# A minibinder against an Anaerobacillus CxxH/CxxC protein

The starting design was a 94-residue minibinder set against a CxxH/CxxC protein from Anaerobacillus, whose sequence here may represent a single domain.

Target: MLLVCKNHIKQGLQYLNAPHIVPIKDKNFQGCCVFCEKKAEFKLFYSVPIAKIHRMNILEKIKLNKI

Starting design: SMTIRFIINLAGKGGGSEEEERIPPNSFVVEVTMKQAAEAVSMSEKDAVKVLLRILMEQNGVSEDDIAALGEEAEKNVAEDLPILLEVLRIVLN

A model of the two together, with the target as the first chain:
């Protein structure tokens, strides 16, 4: 997992070669950008892409947990 | 040529875990090619977000009604994260 600020998104993407990107929306997250030590705004990581199965499971799980 | 693989977390308090190297179980994955990114950044924000939403829906097999049926939190996260995805695309292409 690689933490980056907005200014270093491009460098992080080049470093990891097409990782997954998720924004950090938790205001209390204390991680820092690995390139400049500013507050991290994105997590970059590799994961196994099971997108087809993952989508089906998400829809079923969310529909079951409507409440 | 690179593909941007953006994750929208729908219902969890996710996004803060240091130990998580997995796609969150309640998320959409939006994969944007450099061609699609170039098209999106050439539009107004409103038009670009509509295009990105269409890509999200096609890739995840959902409609706008499906997203609404998932609840207000899911709709809010999609609406908040698509402009963030657009900003990522603008940064990558700059």
């Amino acid at each position: 997992m690689l933490l980056v600020c907005k200014n270093h998104i491009k460098q992080g993407l080049q470093y990891l070669n097409a990782p997954h990107i998720v924004p950090i929306k938790d205001k209390n997250f204390q991680g820092c950008c690995v390139f400049c030590e500013k507050k991290a705004e994105f997590k970059l990581f590799y994961s196994v892409p099971i997108a087809k199965i993952h989508r089906m499971n998400i829809l079923e799980k969310i529909k079951l947990n409507k409440i | 040529s690179m593909t941007i693989r953006f994750i929208i977390n729908l219902a969890g308090k996710g996004g803060g875990s240091e130990e998580e190297e997995r796609i969150p179980p309640n998320s959409f994955v939006v994969e944007v090619t450099m061609k699609q990114a170039a098209e999106a950044v050439s539009m107004s924000e409103k038009d670009a977000v509509k295009v990105l939403l269409r890509i999200l829906m096609e890739q995840n097999g959902v409609s706008e009604d499906d997203i609404a049926a998932l609840g207000e939190e899911a709709e809010k996260n999609v609406a908040e994260d698509l402009p963030i995805l657009l900003e990522v695309l603008r940064i990558v292409l700059n």

The binder's first strand paired with a target strand: R5 and I7 formed backbone hydrogen bonds with target I21, while F6 and I7 rested against target residues 20 to 23 and F45. Along binder helix 4, I84, V88 and I91 covered a patch including target I9 and F42, and N77, E80 and D81 engaged target K25. Binder loops reached target M1, K43, H54 and I62.

All structures, and all verdicts on binding, came from computation and were not measured. Each variant was made from, and compared with, the working design, the best one up to that point. Residues belong to the binder unless marked as the target's.

## The paired strand and its neighbours

Introduced together, F to L at position 6, I to F at position 7 and G to W at position 16 were a large setback for predicted binding. F6 had lain against target I21 and P23, I7 against target H20, V22 and F45, and G16 had only grazed the target. The variant could not be placed reliably. Reshaping two neighbouring strand residues may have spoiled the fit, but no substitution could be blamed individually.

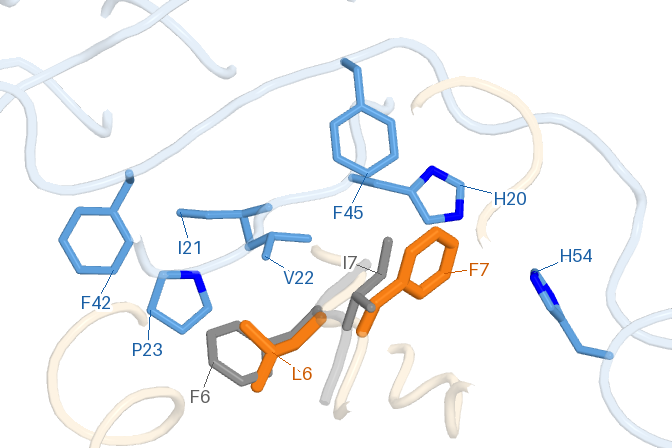
F to L at position 6 and I to F at position 7 near target H20, I21, V22, P23 and F45, with old side chains gray, new ones orange and target residues blue. The close-ups each come from a single predicted structure, whose polar contacts are dashed; the description keeps to bonds found in a majority of the models.

Checked computationally, R to M at position 5, P to I at position 25 and V to P at position 92 looked like a severe downgrade. Again, no dependable binding arrangement emerged. R5 had hydrogen-bonded to the backbone of target A18, and V92 through its own backbone to target K10, whereas P25 had been peripheral. Methionine lacks arginine's hydrogen-bond donors and proline disrupts helices, so either could have contributed. The starting design was retained.

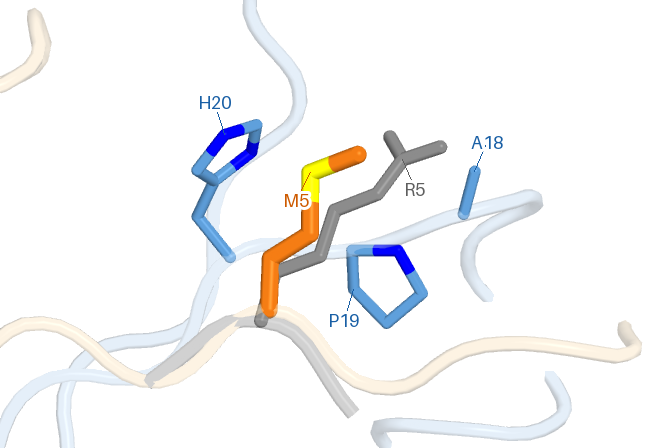
R to M at position 5, beside target A18, P19 and H20.

## Helix 4 and target K25

When E to R at position 75 was applied, binding was predicted to strengthen. Neither side chain held a lasting contact with the target, so the effect was presumably indirect. Elsewhere, M2 met target L13, I23 met target I50, and the S27 backbone hydrogen-bonded to target H54. This variant became the working design.

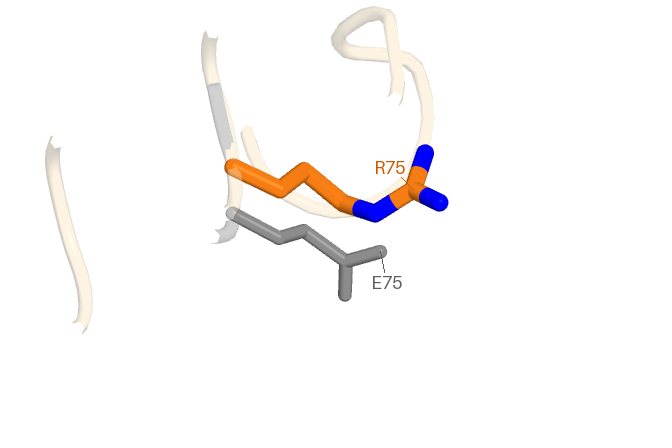
E to R at position 75, with no target residue near enough to be drawn.

Judged against that design, D to N at position 81 conferred diminished binding in the model and was dropped. Aspartate had formed a salt bridge with target K25; asparagine, similar in shape but uncharged, only brushed target P23 and K25. N77 also lost its hydrogen bond to that lysine. The negative charge therefore appeared to matter.

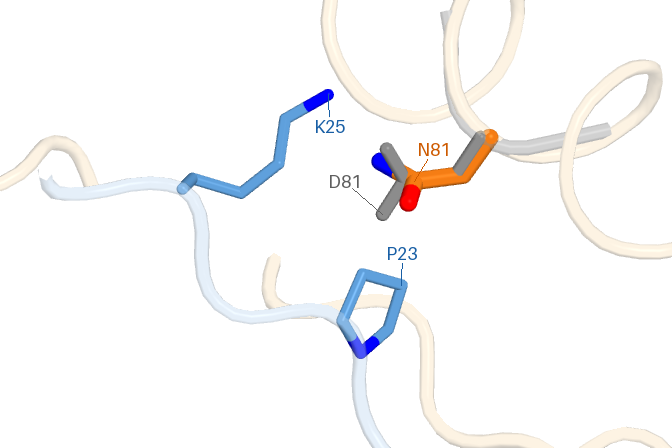
D to N at position 81, beside target P23 and K25.

## The target's C-terminal region and the charged contacts

One substitution was made next, L to Y at position 10, and the predicted outcome was a steep decline. Leucine had lightly touched target I67, while tyrosine made no sustained contact. The S27 bond to target H54 disappeared, as did the contacts of F28 with target I58 and L70 with target I67. The larger, more polar side chain may have disturbed how this whole region was seated.

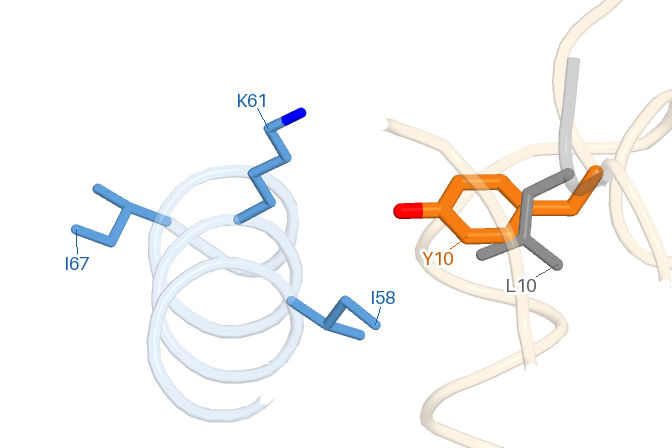
L to Y at position 10, near target I58, K61 and I67.

On the computed evidence, N to D at position 60, D to N at position 81 and E to V at position 87 were a loss for binding. D60 gained a salt bridge with target R55, but V87 gave up one with target K6. N81 replaced its salt bridge to target K25 with a hydrogen bond, and N77 again let go of that lysine. The new charge pair seemingly did not compensate, and the variant was set aside.

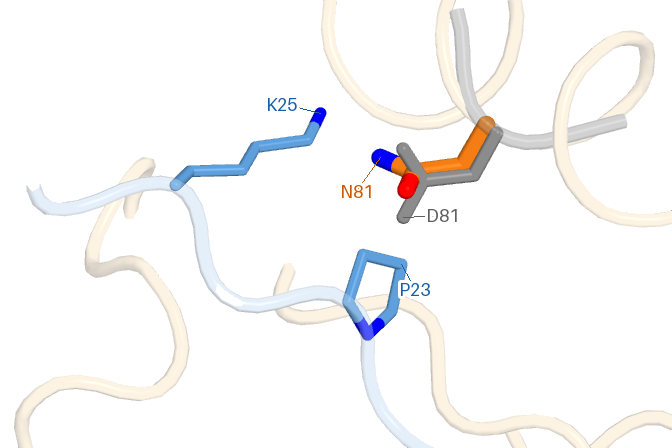
D to N at position 81, with target P23 and K25.

Introduced as a group, T to P at position 3, N to D at position 26 and A to S at position 48 improved predicted binding, and all were kept. Position 26 stayed against target I67 while its hydrogen bond to target K61 became a salt bridge, a plausible but unisolated source of the gain. P3 skimmed target A18, and S48 remained off the interface. M2 shifted from target L13 to A18, and the G16 backbone bonded to target K43.

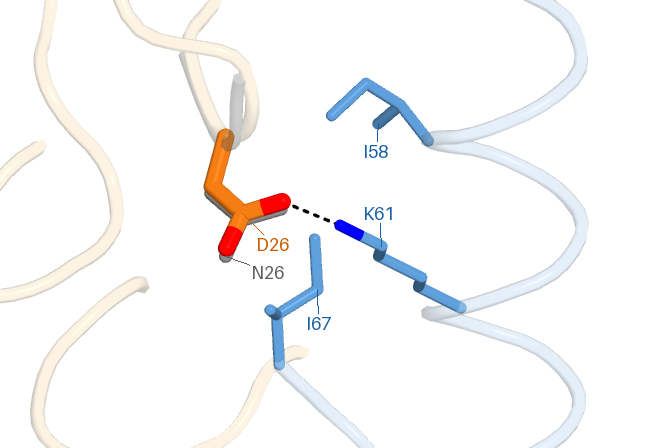
N to D at position 26, near target I58, K61 and I67.

In the model, L to F at position 70 looked like a downgrade and was not adopted. Leucine had touched both target I62 and I67, but phenylalanine kept only I62. Other losses included the contact of D66 with target I62 and the S27 bond to target H54. Leucine's shape apparently suited this greasy site better than a rigid ring did.

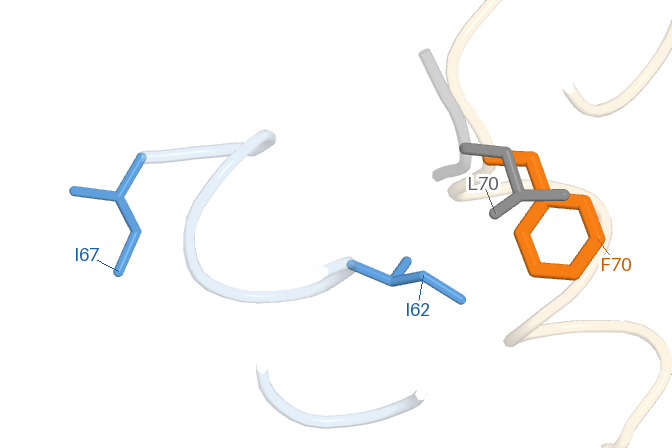
L to F at position 70, beside target I62 and I67.

With A to T at position 11, P to I at position 83 and E to D at position 87, binding was expected to strengthen, and this variant became the working design. D87 preserved the salt bridge with target K6. T11 and I83 made no persistent target contact, although removing a proline may have steadied helix 4. L10 and A74 settled against target I67, while N77 and E80 released target K25 and G16 released target K43. The credit could not be divided among the substitutions.

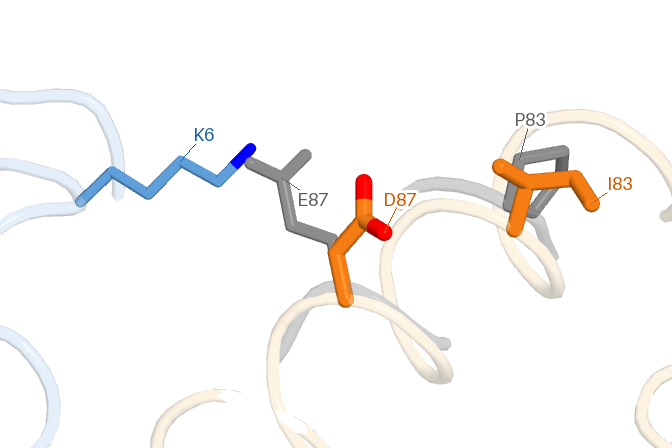
E to D at position 87 and P to I at position 83, with target K6.

## The loops between the binder's strands

Relative to the updated working design, G to L at position 15, D to S at position 66 and V to L at position 88 gave weaker predicted binding. L15 lay against target V22, K43 and F45, but glycine's backbone hydrogen bonds to target P23 and K43 were gone. S66 loosened its hold on target I62, while L88 added target I21 to its partners. The extra nonpolar contact apparently did not offset the losses.

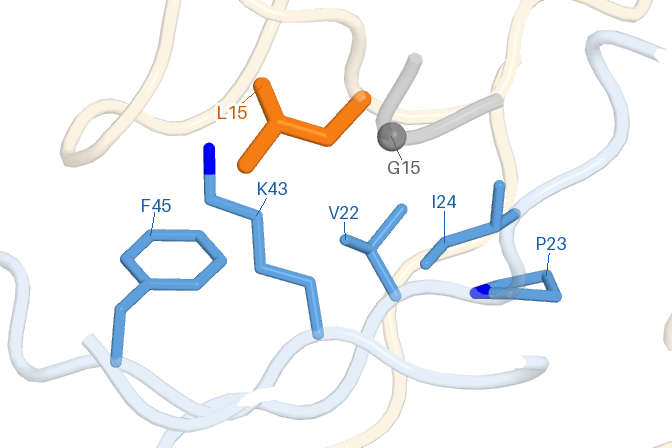
G to L at position 15, near target V22, P23, K43 and F45.

The next variant combined I to W at position 7, G to A at position 16 and E to Q at position 20; computed binding declined sharply. W7 kept the strand pairing, added a hydrogen bond to target H20 and reached target I50. A16 met target D26, and Q20 met target M1. However, E21 lost target M1 and I23 lost target H20, suggesting that the newcomers displaced established contacts.

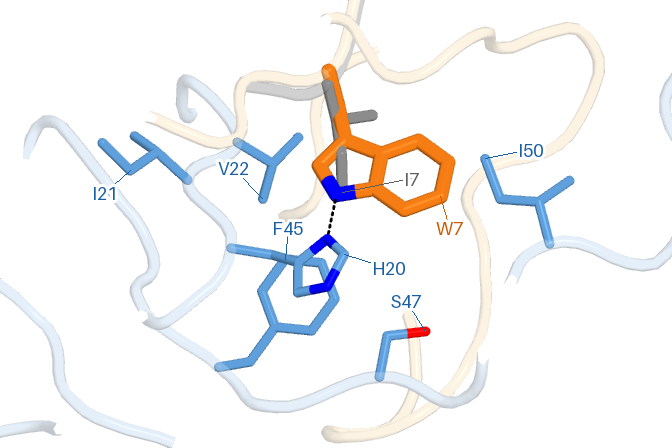
I to W at position 7, among target H20, V22, F45 and I50.

By prediction, P to G at position 25 was a loss for binding. Proline had scarcely reached target H54, whereas glycine hydrogen-bonded to it through the backbone, and E80 regained its salt bridge with target K25. These contacts did not explain the result; proline may have served to stiffen the loop. The working design stayed unchanged.

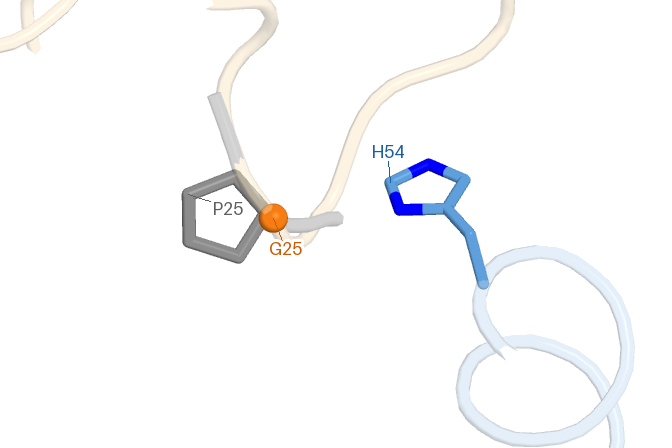
P to G at position 25, beside target H54.

## Contacts around target I67 and K43

Introduced alone, A to L at position 74 was a major setback for modelled binding. Alanine had sat against target I67, but leucine kept no stable target contact. L10 moved from target I67 to I58, D26 also lost target I67, and the S27 bond to target H54 broke. A small side chain here probably left room for the target's last residue.

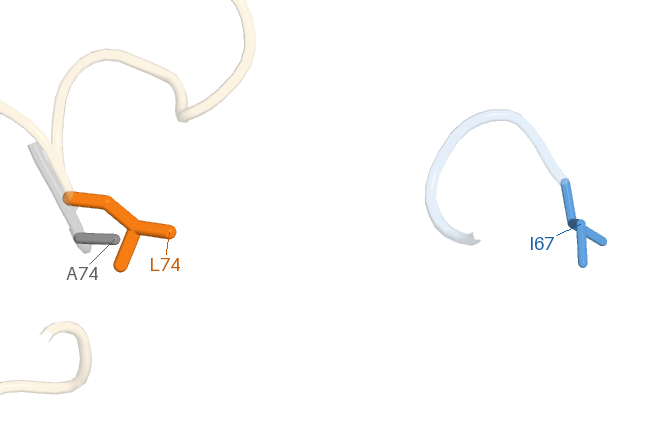
A to L at position 74, beside target I67.

Assessed in the model, G to E at position 15, I to A at position 23 and D to N at position 26 looked like a downgrade. E15 formed a salt bridge with target K43 at the expense of glycine's backbone bonds. A23 made a backbone hydrogen bond to target S47 but gave up isoleucine's packing with target H20, S47 and I50. N26 reverted to a hydrogen bond with target K61 and left target I67, while E21 lost target M1 and F45. Any of these changes could have contributed.

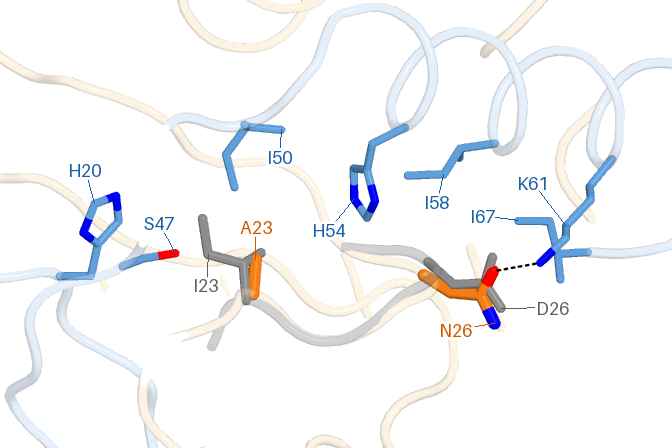
I to A at position 23 and D to N at position 26, near target H20, S47, I50, K61 and I67.

When E to D at position 21, L to V at position 70 and V to G at position 92 were applied, binding was predicted to weaken greatly. D21 kept its contacts with target M1 and F45 and added a salt bridge to target K43. The shorter V70, however, no longer reached target I62, and G92 lost the backbone bond to target K10. L10 and D26 parted from target I67, and S27 from target H54, echoing earlier disturbances of this region.

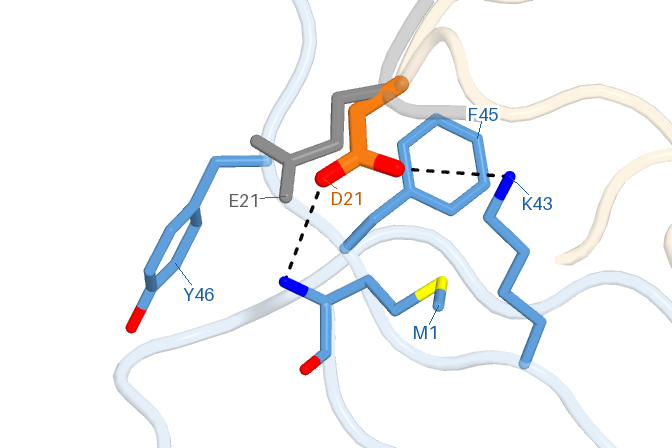
E to D at position 21, near target M1, K43 and F45.

## The binder's termini, position 10 and strand 2

Compared with the working design, P to E at position 3, I to Y at position 91 and V to I at position 92 conferred diminished predicted binding. Y91 stayed on target K6 but traded the nonpolar target I9 for N7, which may have been costly. I92 retained its bond to target K10 and added target I9 and L13. E3 and M2 both left target A18, and N94 lost its bond to target K10.

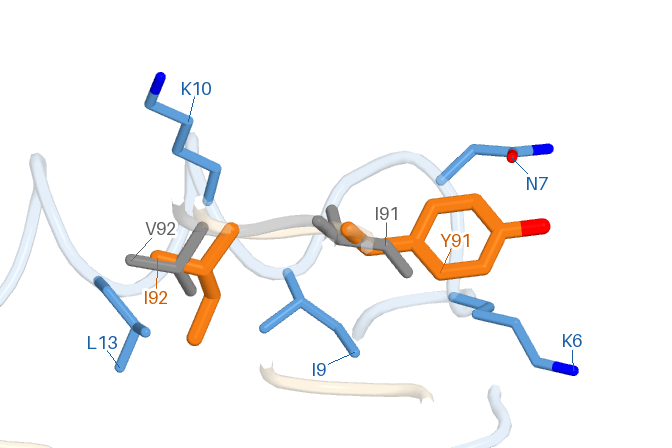
I to Y at position 91 and V to I at position 92, near target K6, N7, I9, K10 and L13.

A single substitution, L to R at position 10, produced a large computed decline. Arginine did not maintain leucine's contact with target I67. D26 lost its packing with target K61 and I67, and I23 left target I50. As with tyrosine, a longer, more polar side chain seemed ill suited to this nonpolar spot.

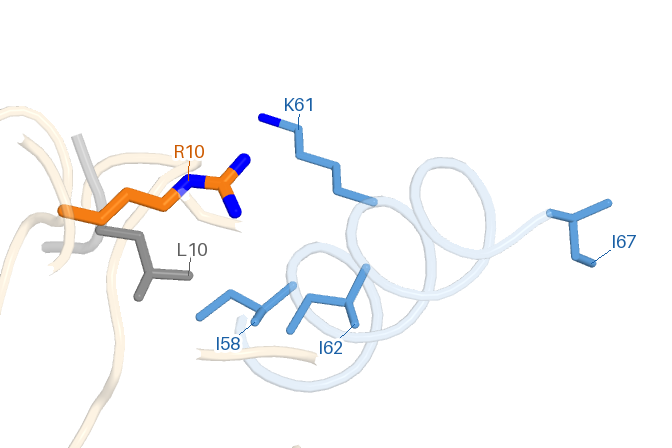
L to R at position 10, near target I58, K61, I62 and I67.

In the prediction, S to E at position 27 was a heavy loss for binding. The backbone hydrogen bond to target H54 vanished, and glutamate only grazed target I50 and I58. E21 also came away from target M1 and F45. A longer, charged side chain beside two isoleucines may have kept the backbone from approaching.

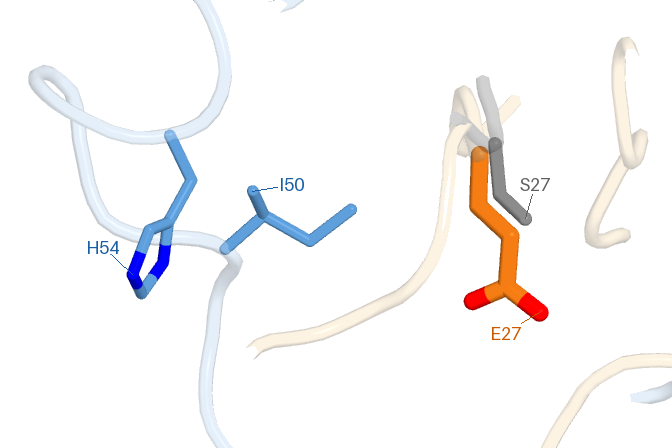
S to E at position 27, near target I50 and H54.

## The complete interface

The best design overall carried seven substitutions: T to P at position 3, A to T at 11, N to D at 26, A to S at 48, E to R at 75, P to I at 83 and E to D at 87. Its predicted binding was far better than that of the starting design, and its interface was modelled with confidence.

Final design: SMPIRFIINLTGKGGGSEEEERIPPDSFVVEVTMKQAAEAVSMSEKDSVKVLLRILMEQNGVSEDDIAALGEEARKNVAEDLIILLDVLRIVLN

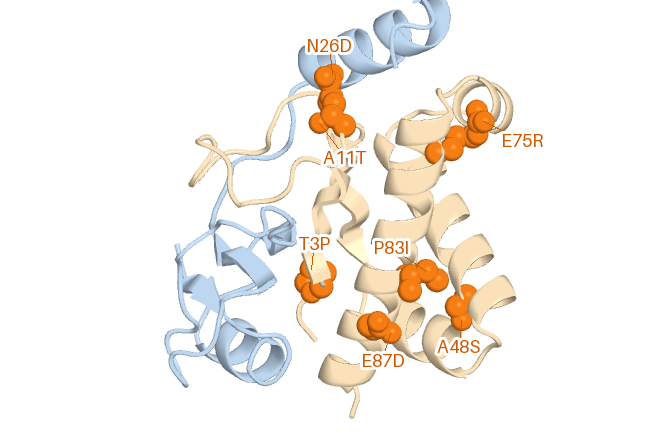
The final complex, with the target pale blue, the binder pale orange and side chains differing from the start as orange spheres.

For this target, the predictions favored a paired strand bearing R5, F6 and I7, flanked by I23, with the nonpolar I84, V88 and I91 covering target I9 and F42. These residues were changed only in groups or not at all, so their individual weights remained uncertain. Acidic side chains at positions 26, 81 and 87 matched target K61, K25 and K6, with the clearest evidence at 81.

Around target I62 and I67, the predictions favored leucine at positions 10 and 70 and a small alanine at 74. They also favored serine at 27 for the backbone approach to target H54, proline at 25 and, less certainly, glycine at 15. Away from the interface, arginine was preferred to glutamate at 75. They argued against enlarging side chains at 10, 27, 70 and 74, neutralizing D81, or adding contacts at the cost of established backbone hydrogen bonds.